Researcher: The target is a DUF2132 domain-containing protein, or possibly one domain of it: MNQPHTMALSRDPLHGITLETIVRTLVARHGWAKLGARVPIRCFRHHPTIQSSLTFLRKTPWARKQVEHLFVAELH

The starting antibody Fv is: VH: QVQLQQSGAELMKPGASVKISCKATGYTFTDYSMEWVKQRPGHGLEWIGEIDLDKGRTHYNEKFKGKATFTADKSSNTAYMQLSSLTSEDSAVYYCARTPNSDNRPYDYWGQGTSVTVSS VL: DIKMTQSPSSMYASLGERVTITCKASQDIYNYLNWFQQKPGKSPKTLIYRASNLEDGVPSRFSGSGSGQDYSLTISSLEYEDMGIYYCLQDLMNPDTFGSGTKLEIK

Folding the sequences together gives this model.
Amino acid sequence: MNQPHTMALSRDPLHGITLETIVRTLVARHGWAKLGARVPIRCFRHHPTIQSSLTFLRKTPWARKQVEHLFVAELH
Amino acid sequence: QVQLQQSGAELMKPGASVKISCKATGYTFTDYSMEWVKQRPGHGLEWIGEIDLDKGRTHYNEKFKGKATFTADKSSNTAYMQLSSLTSEDSAVYYCARTPNSDNRPYDYWGQGTSVTVSS
Amino acid sequence: DIKMTQSPSSMYASLGERVTITCKASQDIYNYLNWFQQKPGKSPKTLIYRASNLEDGVPSRFSGSGSGQDYSLTISSLEYEDMGIYYCLQDLMNPDTFGSGTKLEIK
């Protein structure tokens, strides 16, 4: 949900949102199994943790973009 | 000494199901995932999927969803793969291979393979 | 799916020759590239993990290199025991995908 004062002022839906917040939100929402089904990268399959996922995504721009796209798609 | 001992060769008729076993010895079973791999002449190696032997979570190659089913028995340290509705395309050698939960050395040990032959 | 294009599909080489086998991924795989050897009648054996790390017990004449989409396995001086089929594998993304294999024969 967009608040008039925050989302109306920004063209970047990820403005002010850290990668960590994105990953924690997606994991809380889906769990690792469904997250891995949506973005089928190894770090979401093989003994996933928040830290191992962040380490991987910070080094892997295409994977980060996939995760960010999923997060944005689930905004209203 | 690590060993992955697979069940013996199977001669099957079309439409049947087969269950291949992979018995692990010489290490802590639940510290690993088990990979399943298909090998046919002319088609190389195909990843069928993986089962987490600690938590039981499975991941399947989309090509094999509905064909393969993974289970495991922690009490006997044995992983299983069932292949259903067999056709001639399922004739292959099937391998189990382990992947450590805690490091990046995938497929660090392989079973000896199980030959499945589906004849008409 | 990430496609692994392996070349050559087969080759003959002489004892002592330097052999290079290549593997190209359809996208960056960030060194999630592994090499396996399958000797005739045997199961696969891991040689190299994470592009360049030699598995325990693998002779030092084997080495791996590359980054991004382009990876190579090199045998510095070919031995009789090196005959077999070599496969690359990416394990970055589901499904894990193998190259089509390179059959290495000694002439």
């Amino acid at each position: 949900m967009n608040q008039p004062h925050t989302m109306a002022l920004s063209r970047d839906p990820l403005h002010g949102i850290t990668l960590e917040t994105i990953v924690r939100t997606l994991v809380a929402r889906h769990g690792w199994a469904k997250l891995g089904a949506r973005v089928p990268i190894r770090c979401f399959r093989h003994h996933p943790t928040i830290q191992s996922s962040l380490t991987f995504l910070r080094k892997t721009p295409w994977a980060r973009k996939q995760v960010e796209h999923l997060f944005v798609a689930e905004l209203h | 000494q690590v060993q992955l001992q697979q069940s013996g060769a199977e001669l099957m008729k079309p439409g049947a199901s087969v269950k291949i076993s992979c018995k692990a010895t010489g290490y802590t079973f639940t510290d690993y995932s088990m990979e399943w791999v298909k090998q046919r002449p002319g088609h190389g190696l195909e990843w069928i999927g993986e089962i987490d032997l600690d938590k039981g979570r499975t991941h399947y190659n989309e090509k094999f969803k509905g064909k393969a089913t993974f289970t495991a028995d922690k009490s006997s340290n044995t992983a299983y793969m069932q292949l259903s509705s067999l056709t001639s395309e399922d004739s292959a050698v099937y391998y189990c291979a382990r992947t450590p939960n805690s490091d990046n050395r995938p497929y660090d040990y392989w079973g000896q393979g199980t030959s499945v032959t589906v004849s008409s | 799916d990430i496609k692994m294009t392996q070349s050559p599909s087969s080759m003959y080489a002489s004892l002592g020759e330097r052999v290079t086998i290549t593997c190209k991924a359809s996208q960056d795989i960030y060194n999630y590239l592994n090499w396996f050897q399958q000797k005739p009648g045997k199961s696969p054996k891991t040689l190299i993990y994470r592009a360049s790390n030699l598995e325990d017990g693998v002779p030092s004449r084997f080495s791996g290199s590359g980054s991004g989409q382009d990876y190579s396995l090199t045998i510095s001086s070919l031995e009789y025991e090196d005959m077999g089929i070599y496969y690359c594998l990416q394990d970055l993304m589901n499904p894990d995908t193998f190259g089509s294999g390179t059959k290495l024969e000694i002439k």

How does it sit?

Modeller: Every structure and effect here is a model's prediction, with no binding measurements behind it. Numbering runs sequentially along each chain. Heavy W47, E50 and H59 and light N94 and D96 surround target R45. CDR-H3 meets target H46 and H47, while the light chain covers P40, R42, F56 and T60 to W62.

Researcher: In CDR-L3, light N94 lies against target P40, pairs with its backbone and hydrogen-bonds to R45. Is binding enhanced by N94H?

Modeller: No, predicted binding is diminished. The mutant has no reliable placement, perhaps because a ring fits poorly beside R45.

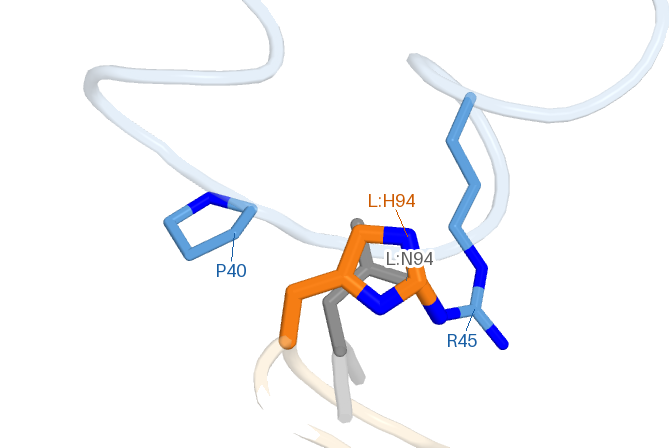
Light N94H near target P40 and R45, with the old side chain gray, the new one orange and target residues blue. These views use one predicted model apiece and draw its polar contacts as dashes; the text follows the consensus of the predictions, so the two can differ.

Researcher: Light Y30, in CDR-L1, rests against target T60, P61 and W62. Does Y30S push affinity up or down?

Modeller: Up, in the prediction, making this the reference. Serine only grazes T60 and W62, but light D28 now leans on W62. The smaller residue may let the loop settle differently.

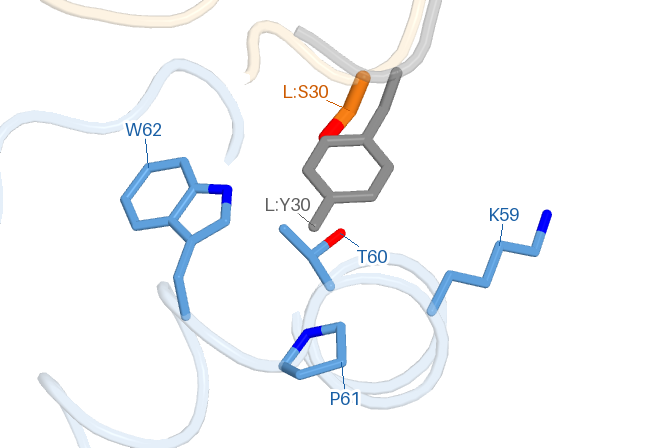
Light Y30S beside target T60, P61 and W62.

Researcher: Heavy N101, in CDR-H3, touches target H47. Light L92 pairs with the R42 backbone and contacts F56 and W62, and light M93 touches P40 and W62. Weaker or stronger with heavy N101D plus light L92R/M93F?

Modeller: Much weaker, as modelled, with no dependable pose. Arginine may suit that aromatic patch badly, but no single mutation can be blamed.

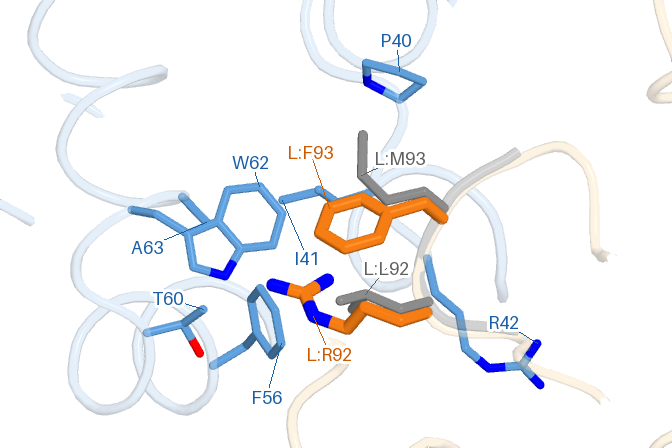
Light L92R/M93F laid onto the reference pose, near target P40, R42, F56 and W62.

Researcher: Light S30 just brushes target T60 and W62. Should S30L be considered a gain-of-binding mutant?

Modeller: No, it is predicted to lose a great deal, and its placement is uncertain. Branched leucine may fit awkwardly, and it lacks the hydroxyl of serine and tyrosine.

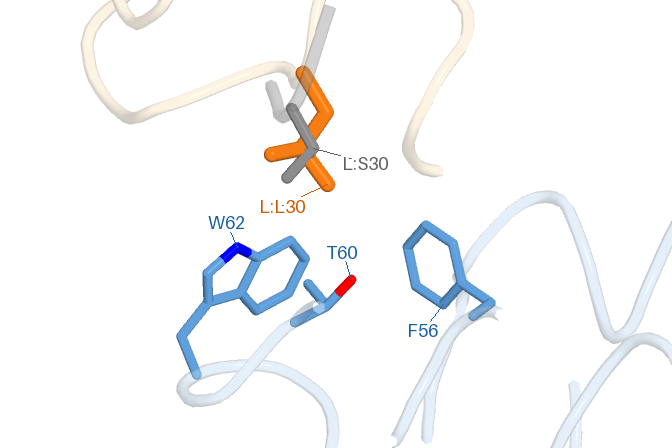
Light S30L near target F56, T60 and W62.

Researcher: Light L92 holds the backbone of target R42 and nestles against F56 and W62. Does L92Y alone enhance binding?

Modeller: No, computed binding is greatly diminished, and no convincing complex forms. A larger, more polar side chain probably overfills this hydrophobic spot.

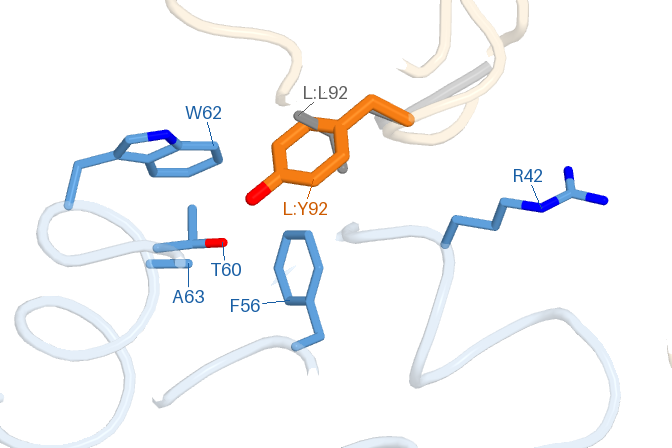
Light L92Y laid onto the reference pose, near target R42, F56 and W62.

Researcher: Light D91, in CDR-L3, forms a salt bridge with target R42. What is your opinion of D91G, up or down?

Modeller: Predicted affinity goes up, and this becomes the reference. The glycine backbone hydrogen-bonds to R42, and light D96 takes over the salt bridge. Light D28 also trades packing for a hydrogen bond to W62. Removing the side chain may give R42 room to reach another acid.

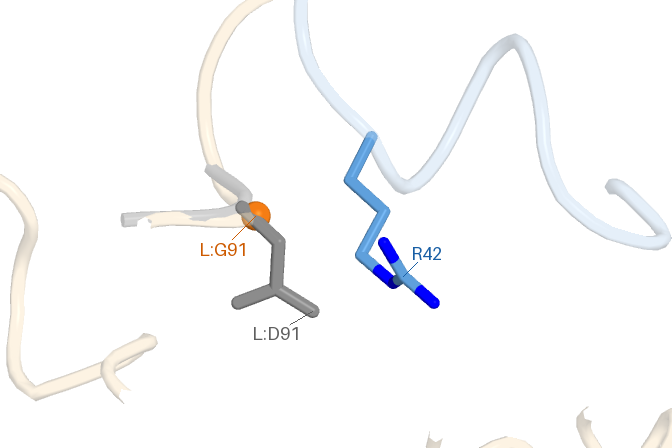
Light D91G beside target R42.

Researcher: Heavy N104 in CDR-H3 and light S52 in CDR-L2 have no lasting target contact, and light S30 skims T60 and W62. Weaker or stronger with heavy N104S plus light S30Y/S52T?

Modeller: Stronger by prediction, so all three enter the reference. The restored tyrosine covers T60, P61 and W62 and hydrogen-bonds to the W62 backbone, while the other two stay clear of the target. Heavy E35 gains a salt bridge with R45, heavy E50 meets H46, and light Q27 meets W62. Light D28 loses its hydrogen bond, and light R50 no longer sits near the like-charged R42. Tyrosine may work better in this altered setting, but the credit cannot be divided.

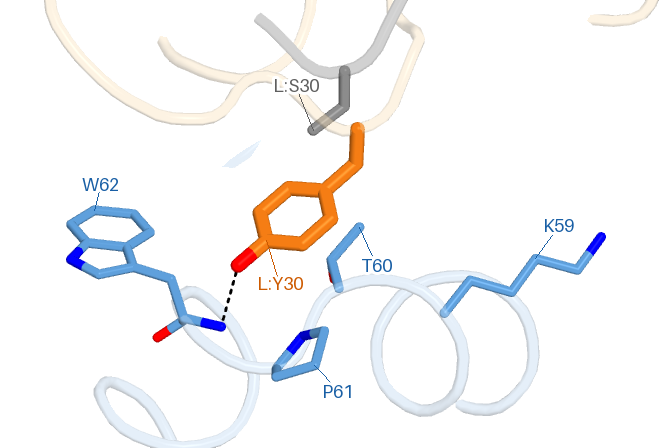
Light S30Y beside target T60, P61 and W62.

Researcher: Heavy S33, in CDR-H1, hydrogen-bonds to target H46. Does S33T gain binding?

Modeller: No, the modelled loss is large. Threonine touches H46 without the hydrogen bond. Heavy E50 and P100 lose their hold on H46 and light L92 leaves T60, though heavy R57 reaches target A33. The extra methyl probably disturbs a tight site.

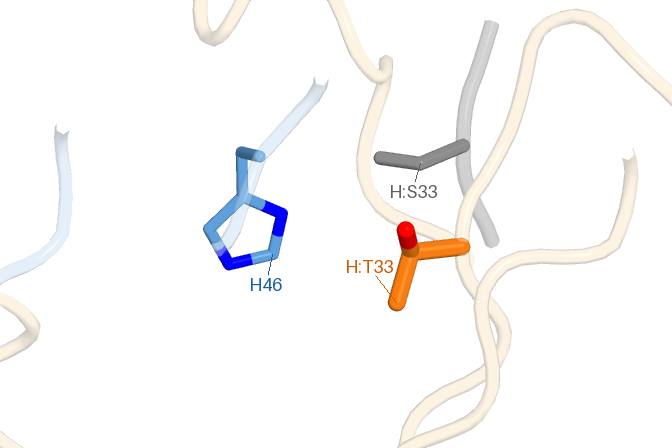
Heavy S33T beside target H46.

Researcher: Heavy S33 bonds to target H46, heavy N101 touches H47, and light Y30 covers T60 to W62. Is binding enhanced by heavy S33H/N101D plus light Y30L?

Modeller: No, it is expected to fall sharply, and the pose is unresolved. Enlarging heavy 33 and putting leucine at light 30 each fared badly alone, so either could contribute.

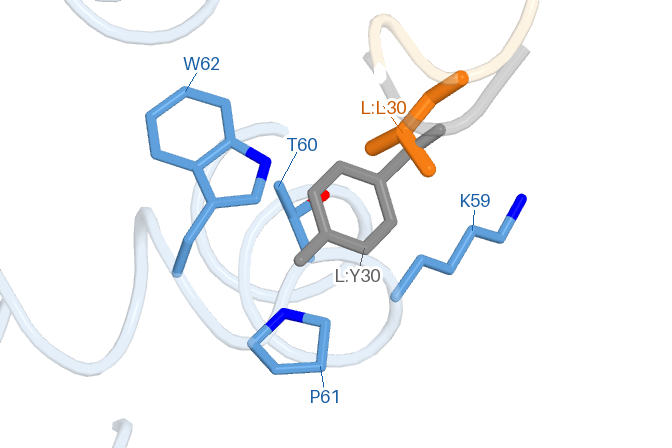
Light Y30L near target T60, P61 and W62.

Researcher: Heavy N101 sits against target H47. Up or down with N101P alone?

Modeller: Far down, the model suggests, with no trustworthy placement. Proline removes a polar side chain and a backbone NH, and may distort CDR-H3 beside the histidines.

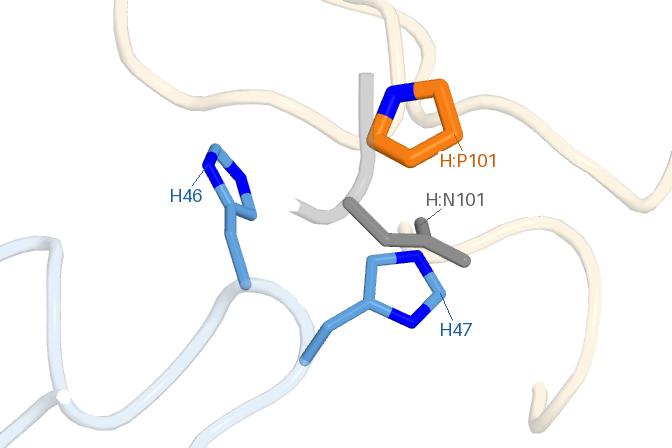
Heavy N101P near target H46 and H47.

Researcher: Heavy D54, in CDR-H2, grazes target H47. In CDR-H3, the P100 backbone bonds to H46 and P106 brushes R42. Weaker or stronger with D54E/P100E/P106K?

Modeller: Much weaker in the prediction, without a settled pose. Losing both prolines may loosen the loop, and lysine may repel R42, but these effects are inseparable.

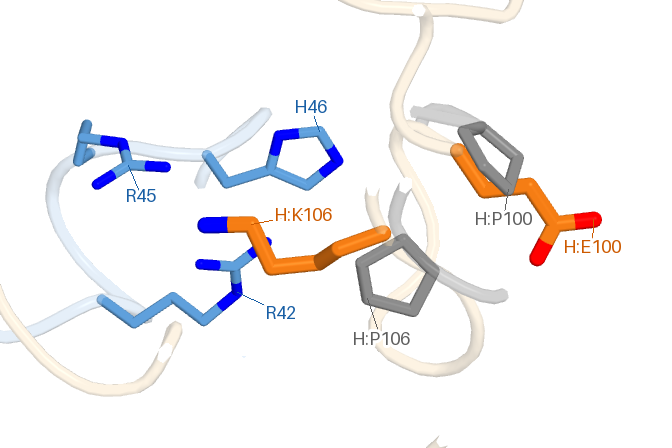
Heavy P100E/P106K laid onto the reference pose, near target R42, R45 and H46.

Researcher: Heavy T30, in CDR-H1, makes no consistent target contact. Is T30D a gain-of-binding mutant?

Modeller: No, predicted binding is neutral, and the reference stands. Aspartate also stays out of contact, which probably explains it.

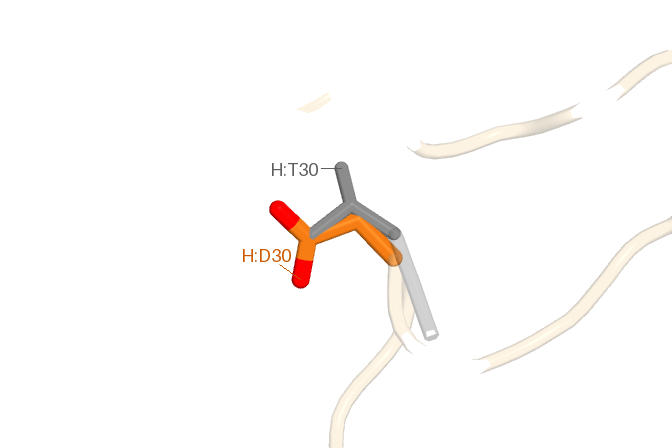
Heavy T30D, with no target residue close enough to draw.

Researcher: Heavy R57, in CDR-H2, skims target W32 and P48. Light G91 bonds to R42, and light N94 to P40 and R45. Does heavy R57S plus light G91A/N94V enhance binding?

Modeller: No, computed binding is severely diminished, and the placement is doubtful. Valine has no side-chain hydrogen bond to offer R45 and alanine may crowd R42, though neither is tested alone.

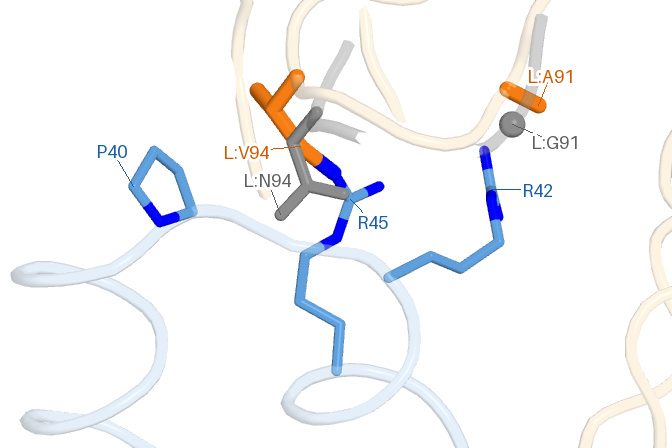
Light G91A/N94V near target P40, R42 and R45.

Researcher: Heavy D103, in CDR-H3, forms a salt bridge with target R42 and contacts H46. Which way does D103R push affinity?

Modeller: Steeply down, as modelled, leaving no credible pose. The charge reversal likely turns attraction to R42 into repulsion.

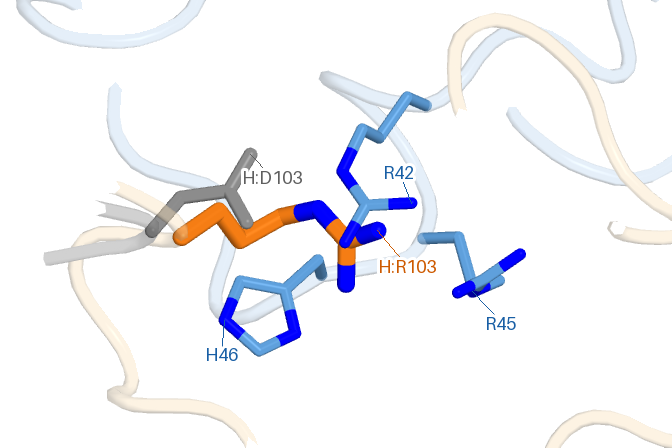
Heavy D103R laid onto the reference pose, near target R42, R45 and H46.

Researcher: Heavy D52, in CDR-H2, hydrogen-bonds to target H47. Weaker or stronger with D52N?

Modeller: Far weaker, by prediction, with no reliable fit. The shapes are nearly identical, so H47 seems to need the carboxylate's charge or its stronger hydrogen-bond acceptance.

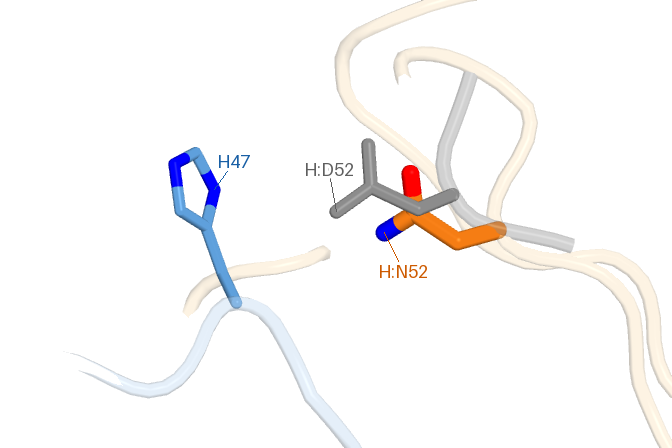
Heavy D52N beside target H47.

Researcher: Light P95, in CDR-L3, has no persistent target contact. Should P95T count as a gain?

Modeller: Yes, it gains predicted binding and becomes the reference. Threonine only brushes R45, but light N94 now touches I41 and swaps its earlier hydrogen bond to R45 for one involving backbone. Light Y32 loses its contact with R42, and light G91 its hydrogen bond. Removing proline may let the loop reseat.

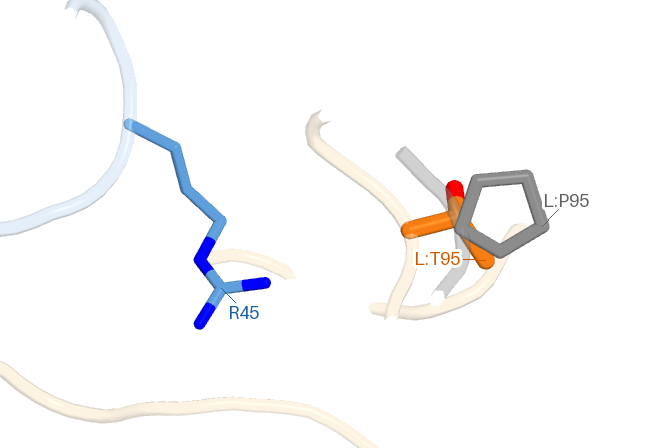
Light P95T beside target R45.

Researcher: Which design is best overall?

Modeller: That one, which carries heavy N104S and light S52T/D91G/P95T, with light Y30 restored. Its modelled interface is confident, and its predicted binding is far better than the start's: VH: QVQLQQSGAELMKPGASVKISCKATGYTFTDYSMEWVKQRPGHGLEWIGEIDLDKGRTHYNEKFKGKATFTADKSSNTAYMQLSSLTSEDSAVYYCARTPNSDSRPYDYWGQGTSVTVSS VL: DIKMTQSPSSMYASLGERVTITCKASQDIYNYLNWFQQKPGKSPKTLIYRATNLEDGVPSRFSGSGSGQDYSLTISSLEYEDMGIYYCLQGLMNTDTFGSGTKLEIK

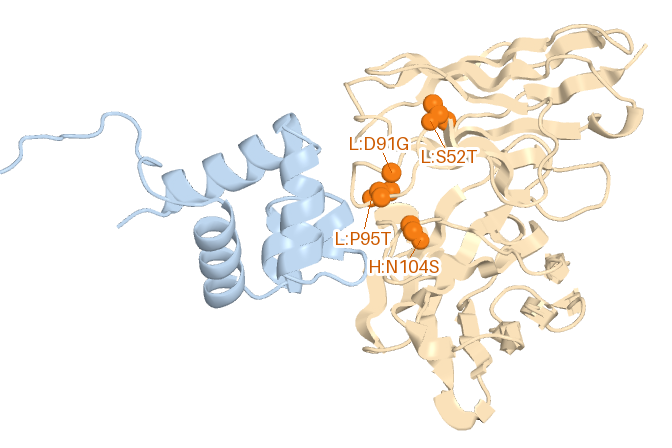
The final complex, with the target pale blue, the binder pale orange and side chains that differ from the start as orange spheres.

Researcher: What does this target want from a binder?

Modeller: The predictions favor acids around its arginines: heavy E35 and E50 for R45, heavy D103 for R42, and light D96 for both. Target H46 and H47 favor a close polar fit, with a small serine at heavy 33, aspartate at heavy 52, and the P100 and N101 loop intact.

The surface formed by target P40, F56 and W62 suits light L92 and M93, with light Y30 alongside, though serine also works there in an earlier setting. CDR-L3 does best with glycine at 91, asparagine at 94 and threonine at 95.

The predictions disfavor extra bulk at heavy 33 or light 92 and 94, leucine at light 30, proline at heavy 101, neutralizing heavy D52, and a positive charge at heavy 103.